Biochemist: The binder covers a surface of a bacterial response regulator receiver protein where helices, strands and loops meet, mixing hydrophobic and charged side chains.

The target is: MADTPIRVLLVDDELGFLEVLAKRLRKRGYAVTAAGSGSEGIRVLRDNDFDVAVLDLKLEDMDGIEVLQIMKKMVPELPVIMLTGHGSEQAAREGVESGAFDYLLKPCDLDDLLDKVGEAVAG

The starting design, an 88-residue minibinder, is: SEREKQILLKYLEQIIKILEKKINKKDISEEELKVLKEAKKLFEKLKEELEKAKPSEVEKIKKKTKKVIEELKKLPGSDGFKEITYSN

The predicted pose of the binder on its target:
Amino acid sequence: MADTPIRVLLVDDELGFLEVLAKRLRKRGYAVTAAGSGSEGIRVLRDNDFDVAVLDLKLEDMDGIEVLQIMKKMVPELPVIMLTGHGSEQAAREGVESGAFDYLLKPCDLDDLLDKVGEAVAG
Amino acid sequence: SEREKQILLKYLEQIIKILEKKINKKDISEEELKVLKEAKKLFEKLKEELEKAKPSEVEKIKKKTKKVIEELKKLPGSDGFKEITYSN
Repeated sequence: MADTPIRVLLVDDELGFLEVLAKRLRKRGYAVTAAGSGSEGIRVLRDNDFDVAVLDLKLEDMDGIEVLQIMKKMVPELPVIMLTGHGSEQAAREGVESGAFDYLLKPCDLDDLLDKVGEAVAG
Repeated sequence: SEREKQILLKYLEQIIKILEKKINKKDISEEELKVLKEAKKLFEKLKEELEKAKPSEVEKIKKKTKKVIEELKKLPGSDGFKEITYSN
């Protein structure tokens, strides 16, 4: 009997990166839903269930911390991993205080992201 | 500004570190290895340029960095390079 794949929501408006990352995760056995904006991420979360979310804090349509806060209000138990840039560590700490599972600094590699996803799901 | 210079230096250092790790993996294709090595050379040159730069020149180097990233993403064999999350 095959195990149910881990369901990942990716929220990032850099579509080239989003497409490649989604393909890489799917090859590794994850069930990935990709959202190209904060508002799309929220809409998708309303309509579907996920085990973990990966949220880029720099989004053109919404403040990434606002997206995080909405997601945690909608699904309090959903672990959210934030992606943040160097020099934005204050925003990352605010995100953890707002209920994010953790953050990763950009640039970050796929292997580091996958390690964090594993930690979040195991929690 | 000097703060912006230090942020970009840390950014470039992190890219170079990730590229070194990926270059040393055994499963990498020859085509991908070539792209990663070329990327490392380009970012090392940008870092050297930034180290010598006045704070007023930092924005120019930041724009060069973004352009280098976009051009490298277009190369055949760039899938490993594209796996790295870059800031906008």

Structural biologist: Every structure and binding effect we discuss is computed, not measured. Mutated residues always belong to the binder, and their contact partners to the target.

Biochemist: I15 rests on target P107, and N88's backbone hydrogen-bonds to target K58. What does I15->A/N88->Q do?

Structural biologist: Predicted affinity increases, and this mutant becomes the working design. Both new residues only graze the target, but binder Q14 and S87 gain hydrogen bonds to target H86 and K106, respectively. The neighbours may settle better, though neither mutation can be credited alone.

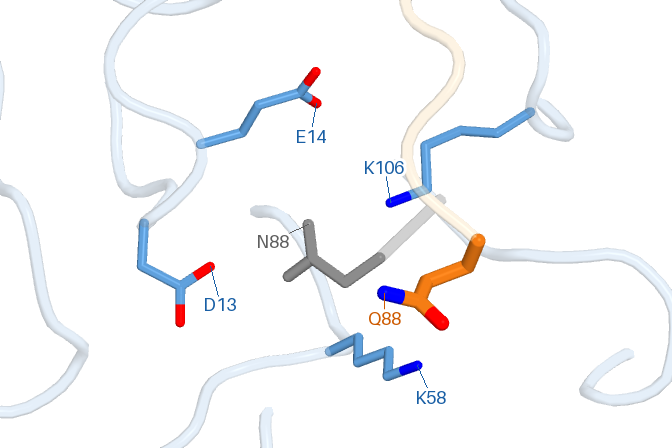
N88->Q, with the old side chain gray, the new one orange, and target D13, E14, K58 and K106 blue. Here and below, any dashes link polar atoms that lie close in one sampled model; the discussion ignores those that don't recur across predictions.

Biochemist: And I18->R/K22->N/T85->V? I18 covers target P107 through D109, and K22 pairs with D109. T85 touches F17 and K106 and hydrogen-bonds to E14 and C108.

Structural biologist: Predicted binding is far weaker, and the mutant cannot be placed reliably. Losing hydrophobic packing and a salt bridge together may be responsible.

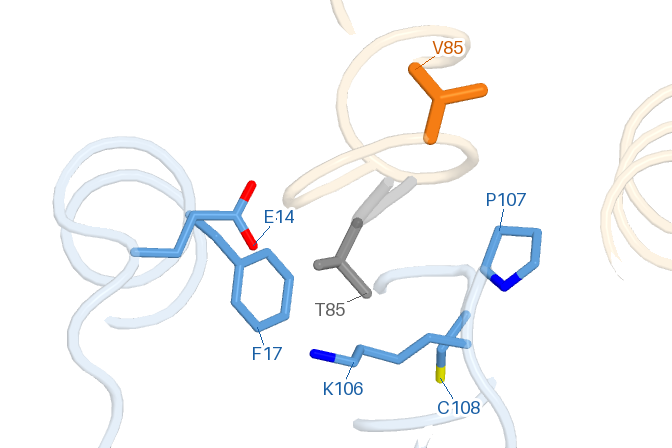
T85->V laid onto the earlier pose, near target F17, K106 and C108.

Biochemist: Neither S29 nor D79 touches the target consistently. What about S29->T/D79->E?

Structural biologist: The pair is predicted to be helpful and joins the working design. Neither new residue makes a lasting contact, so the contacts don't explain the gain.

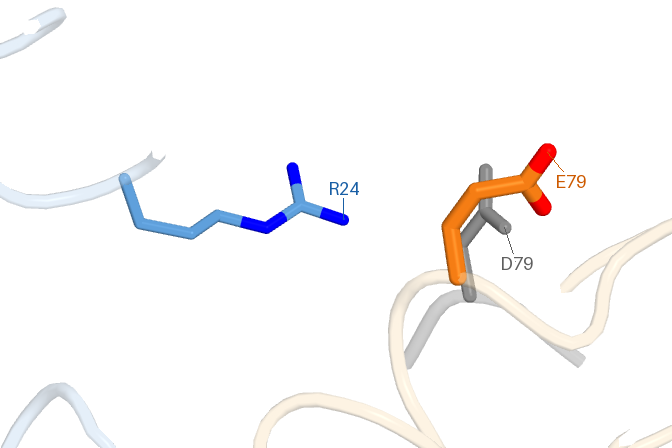
D79->E beside target R24.

Biochemist: K82 brushes target F17 and V20. E83 pairs with target R24, lies near D109 and bonds backbone to backbone with L110. How does K82->Q/E83->D fare?

Structural biologist: It is a much poorer predicted binder. Q82 meets V20, while D83 moves against F17 and loses both R24 and L110. Binder Q14 also loses hydrogen bonds. In this setting, the pair seems to disturb the wider interface.

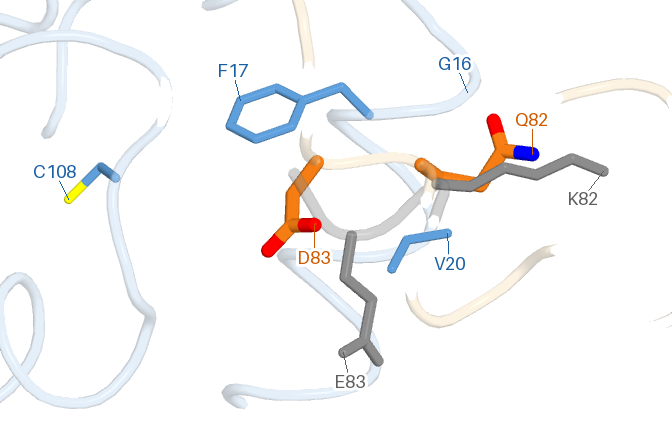
K82->Q/E83->D near target F17 and V20, with the old binder laid onto the new pose.

Biochemist: What of K10->I/A15->T, where K10 leans on target H86 and A15 skims P107?

Structural biologist: Predicted affinity decreases sharply. The mutated positions keep similar contacts, but binder I7 leaves target G87, and binder Q14 loses hydrogen bonds to the target backbone. Two beta-branched residues might alter how the first helix sits.

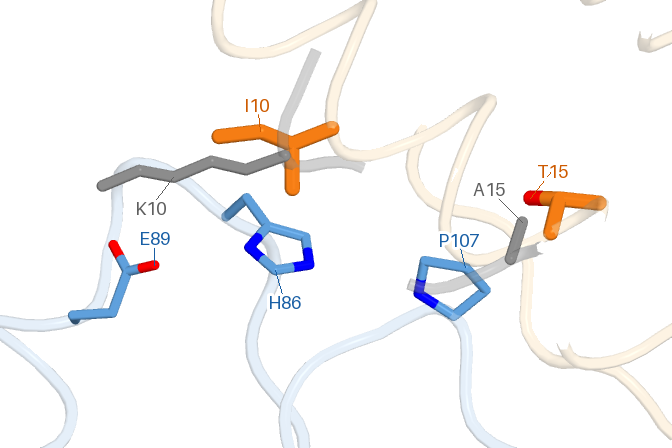
K10->I/A15->T with target H86, E89 and P107.

Biochemist: K21 forms a salt bridge with target D112. Suppose it changes along with K82, near V20, and E83, on R24 and L110: K21->R/K82->Q/E83->D?

Structural biologist: That is predicted to bind far more weakly. R21 switches to target D109, which binder K22 lets go. D83 again trades its partners for F17, so the same rearrangement may be at fault.

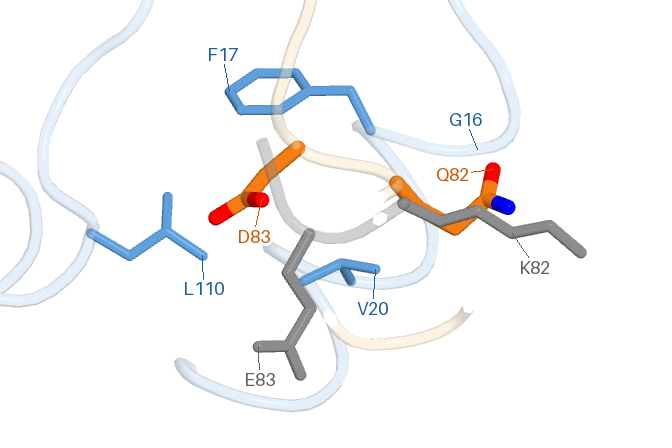
K82->Q/E83->D near target F17, V20 and L110, with the old binder laid onto the new pose.

Biochemist: How about E83->R/S87->A? E83 pairs with target R24, and S87 bonds to target K106 through both side chain and backbone.

Structural biologist: It is predicted to be harmful. Both backbone bonds survive, but the salt bridge and the hydroxyl's bond vanish, suggesting that side-chain chemistry matters here. Arginine also brings a positive charge toward R24.

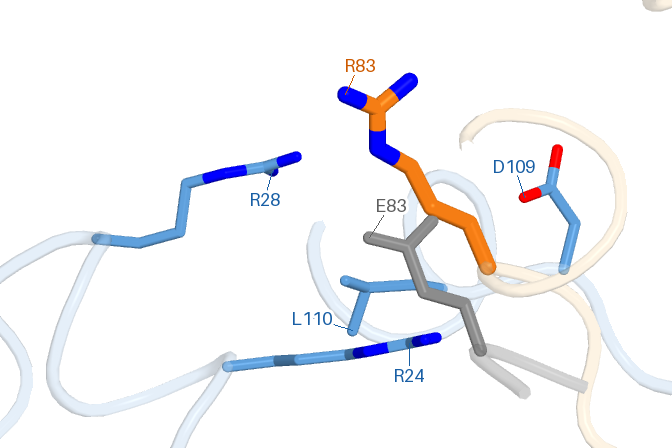
E83->R with target R24, R28, D109 and L110.

Biochemist: Y11 lies on target K106 and P107, I18 spans P107 through D109, and K82 grazes F17 and V20. What happens with Y11->H/I18->Y/K82->I?

Structural biologist: Predicted affinity decreases greatly, and no dependable pose emerges. Tyrosine might crowd the target loop, but any of the three could contribute.

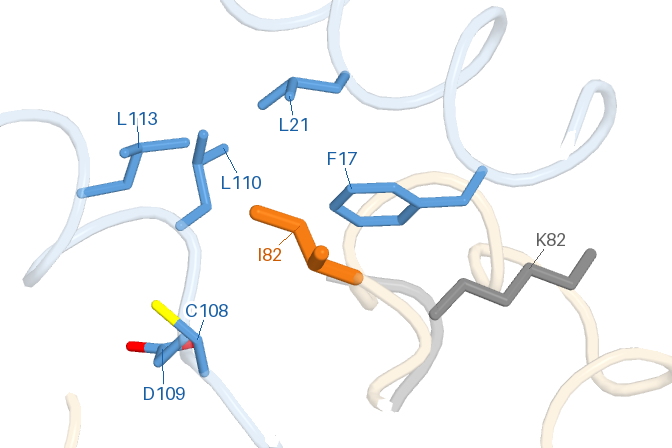
K82->I laid onto the earlier pose, near target F17, L21 and L110.

Biochemist: And K25->L/E79->R/I84->E? K25 pairs with target D111, E79 has no regular partner, and I84 sits against P107.

Structural biologist: This mutant is a far poorer predicted binder, with an uncertain placement. Plausibly, it suffers from removing a salt bridge and putting a carboxylate where a hydrophobic group meets proline.

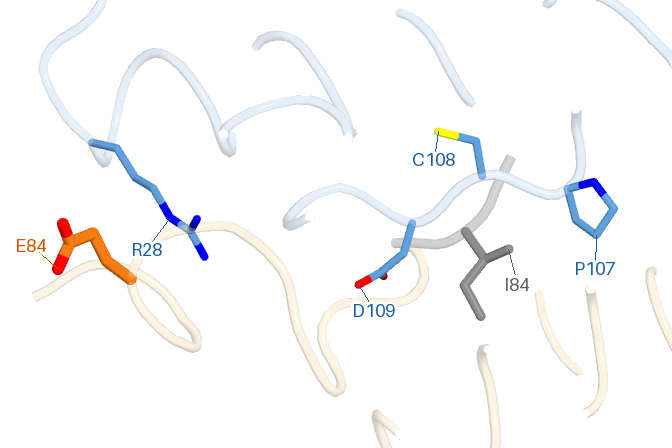
I84->E laid onto the earlier pose, near target P107, C108 and D109.

Biochemist: K21 pairs with target D112, K73 has no stable contact, and K82 just reaches F17 and V20. What comes of K21->R/K73->I/K82->Q?

Structural biologist: It is predicted to bind more tightly and becomes the working design. R21 keeps D112, I73 and Q82 both settle on V20, and Q82 also meets R24. Binder E83 adds a salt bridge to target R28. Better coverage of this target helix probably helps, and Q82 is evidently acceptable in this company.

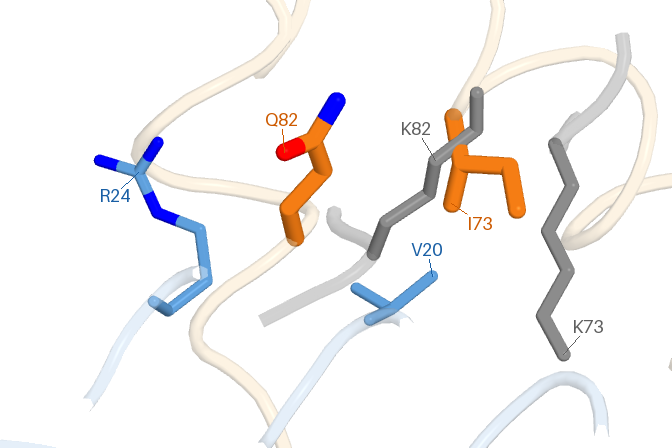
K73->I/K82->Q with target V20 and R24.

Biochemist: I18 still covers target P107 through D109, E83 now bridges R24 and R28, and Q88's backbone bonds to E14. What about I18->L/E83->H/Q88->M?

Structural biologist: Predicted binding is weaker. H83 preserves the packing and backbone bond but neither salt bridge, L18 loses D109, and M88 keeps its backbone bond. The missing negative charge is a likely contributor.

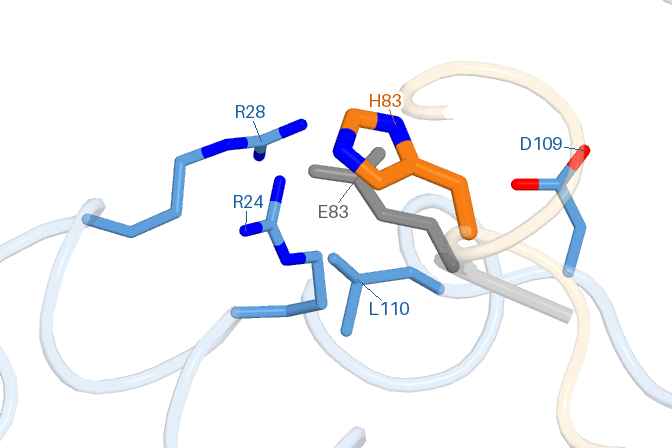
E83->H with target R24, R28, D109 and L110.

Biochemist: K22 pairs with target D109, and I73 rests on V20. How does K22->Y/I73->N do?

Structural biologist: It is predicted to be very harmful. Y22 lies against D109 without a charge to offer, and polar N73 scarcely reaches V20. Binder R21 picks up D109, apparently without compensating.

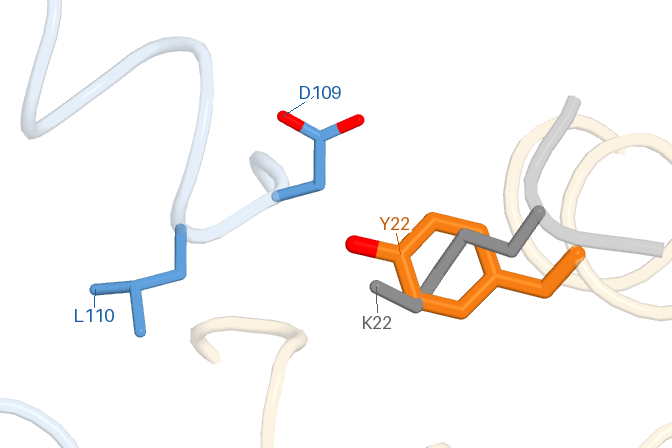
K22->Y beside target D109 and L110.

Biochemist: And K22->I/I73->H, starting from those same contacts with D109 and V20?

Structural biologist: Predicted binding is much weaker, with no trustworthy pose. Both mutants remove a positive charge and an aliphatic contact together, so we cannot tell which loss matters more.

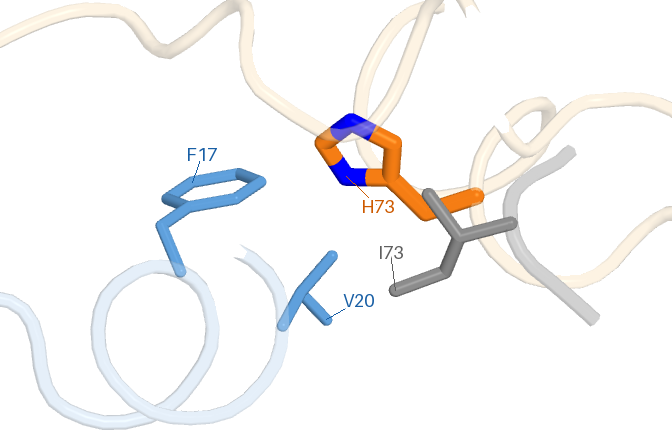
I73->H with target F17 and V20.

Biochemist: Q82 lies across target V20 and R24, while I84 now only brushes P107 and C108. What does Q82->F/I84->Y give?

Structural biologist: A large decrease in predicted affinity. The binder shifts, leaving F82 near target P107 and Y84 on target E14, and binder E83 loses R24. The two aromatic rings may not fit the earlier arrangement.

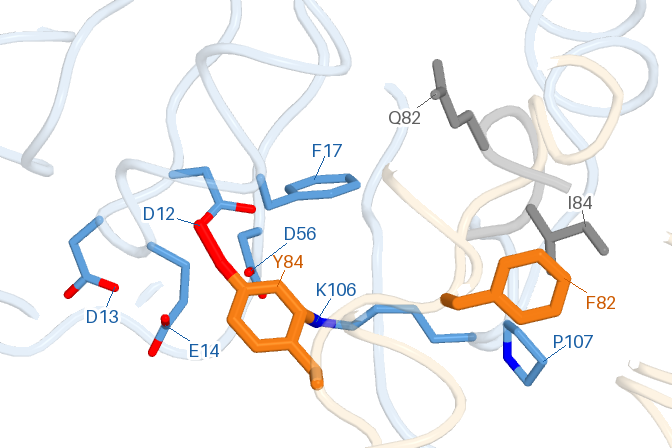
Q82->F/I84->Y near target E14, F17 and P107, with the old binder laid onto the new pose.

Biochemist: Consider R3->T/I18->F/E83->W. R3 bonds to the backbone of target G87, I18 covers the P107 loop, and E83 holds R24, R28 and L110.

Structural biologist: The mutant is predicted to bind far more weakly, and its position is unresolved. Lost polar contacts and added bulk are both plausible causes.

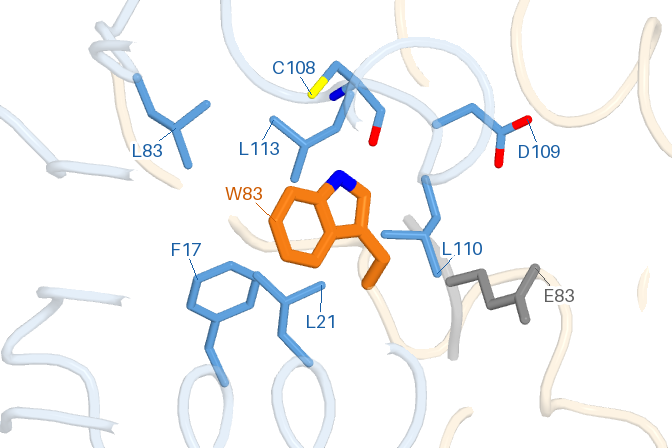
E83->W laid onto the earlier pose, near target F17, L21 and L110.

Biochemist: What about E83->D/T85->V? E83 bridges those two arginines, while T85 touches target L21 and hydrogen-bonds to C108.

Structural biologist: Predicted binding is stronger, and both mutations enter the working design. D83 retains both salt bridges and the L110 backbone bond. V85 keeps the C108 backbone bond and nestles among target F17, L83 and K106, which may outweigh binder Q14's lost hydrogen bonds. Context matters: this design differs from the much poorer predicted binder K21->R/K82->Q/E83->D only by having I73 and V85.

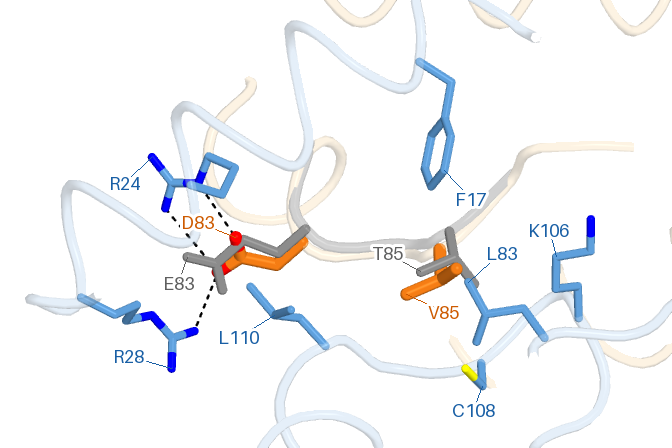
E83->D/T85->V with target F17, R24, R28, L83 and C108.

Biochemist: I84 lightly touches target F17, P107 and C108, and Q88's backbone bonds to E14. What follows from I84->R/Q88->I?

Structural biologist: Predicted affinity decreases steeply. The E14 bond disappears, binder V85 loses target L83, and binder Y86 loses target F17. Residues with little direct contact may still position their neighbours.

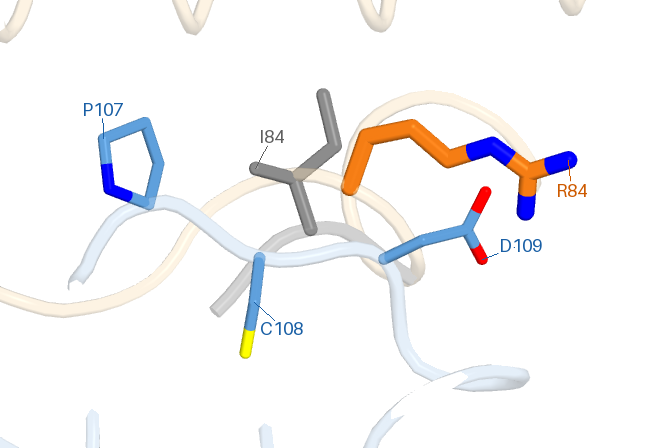
I84->R with target P107, C108 and D109.

Biochemist: And A15->Y/V85->W? A15 hardly reaches target P107, and V85 sits among F17, L83, K106 and C108.

Structural biologist: It is a poorer predicted binder. Yet Y15 rests on P107, and W85 reaches further, to target L10, V54 and L113, and hydrogen-bonds to D12. The contacts don't explain the loss, although fitting in large rings could cause strain.

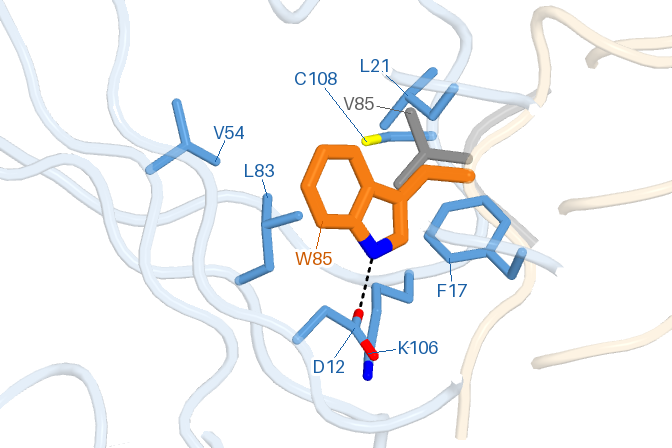
V85->W with target D12, F17, L21, V54 and L83.

Biochemist: Q82 contacts target V20 and R24, and S87 hydrogen-bonds to D12, D56 and K106. How does Q82->L/S87->L compare?

Structural biologist: It is predicted to be strongly harmful. L82 keeps only R24, L87 has no lasting contact, and binder V85 and Q88 lose contacts too. Leucine probably cannot replace a small hydroxyl among those charged groups.

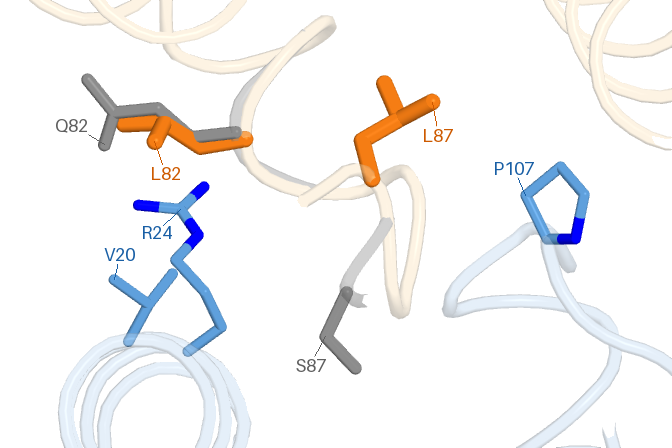
Q82->L/S87->L near target V20, R24 and P107, with the old binder laid onto the new pose.

Biochemist: Which design is best overall?

Structural biologist: The one carrying I15->A/K21->R/S29->T/K73->I/D79->E/K82->Q/E83->D/T85->V/N88->Q. It is a far better predicted binder than the start, with a confidently modelled interface.

Its sequence is: SEREKQILLKYLEQAIKILERKINKKDITEEELKVLKEAKKLFEKLKEELEKAKPSEVEKIKKKTKKVIEELIKLPGSEGFQDIVYSQ

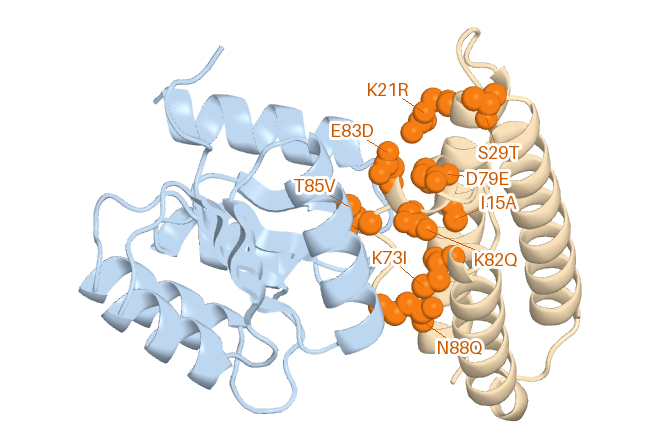
The whole final complex, with the target pale blue, the binder pale orange and side chains that differ from the start as orange spheres.

Biochemist: So what does this target want from a binder?

Structural biologist: The predictions favor a binder tail held by backbone bonds to target L110, C108 and K106. They favor an acid at binder position 83 facing target R24 and R28, a compact side chain such as valine at 85 against F17, and serine at 87 among D12, D56 and K106. Binder I73 and Q82 appear to suit the target helix bearing V20. Elsewhere, binder Y11 and I18 cover target P107, while lysines at 22 and 25 meet target D109 and D111.

Because the mutations come in groups, these individual preferences are inferences. The predictions disfavor combinations that remove those salt bridges, put charge at binder position 84, replace the hydroxyl at 87, or introduce aromatic bulk at 18 or 82 through 85.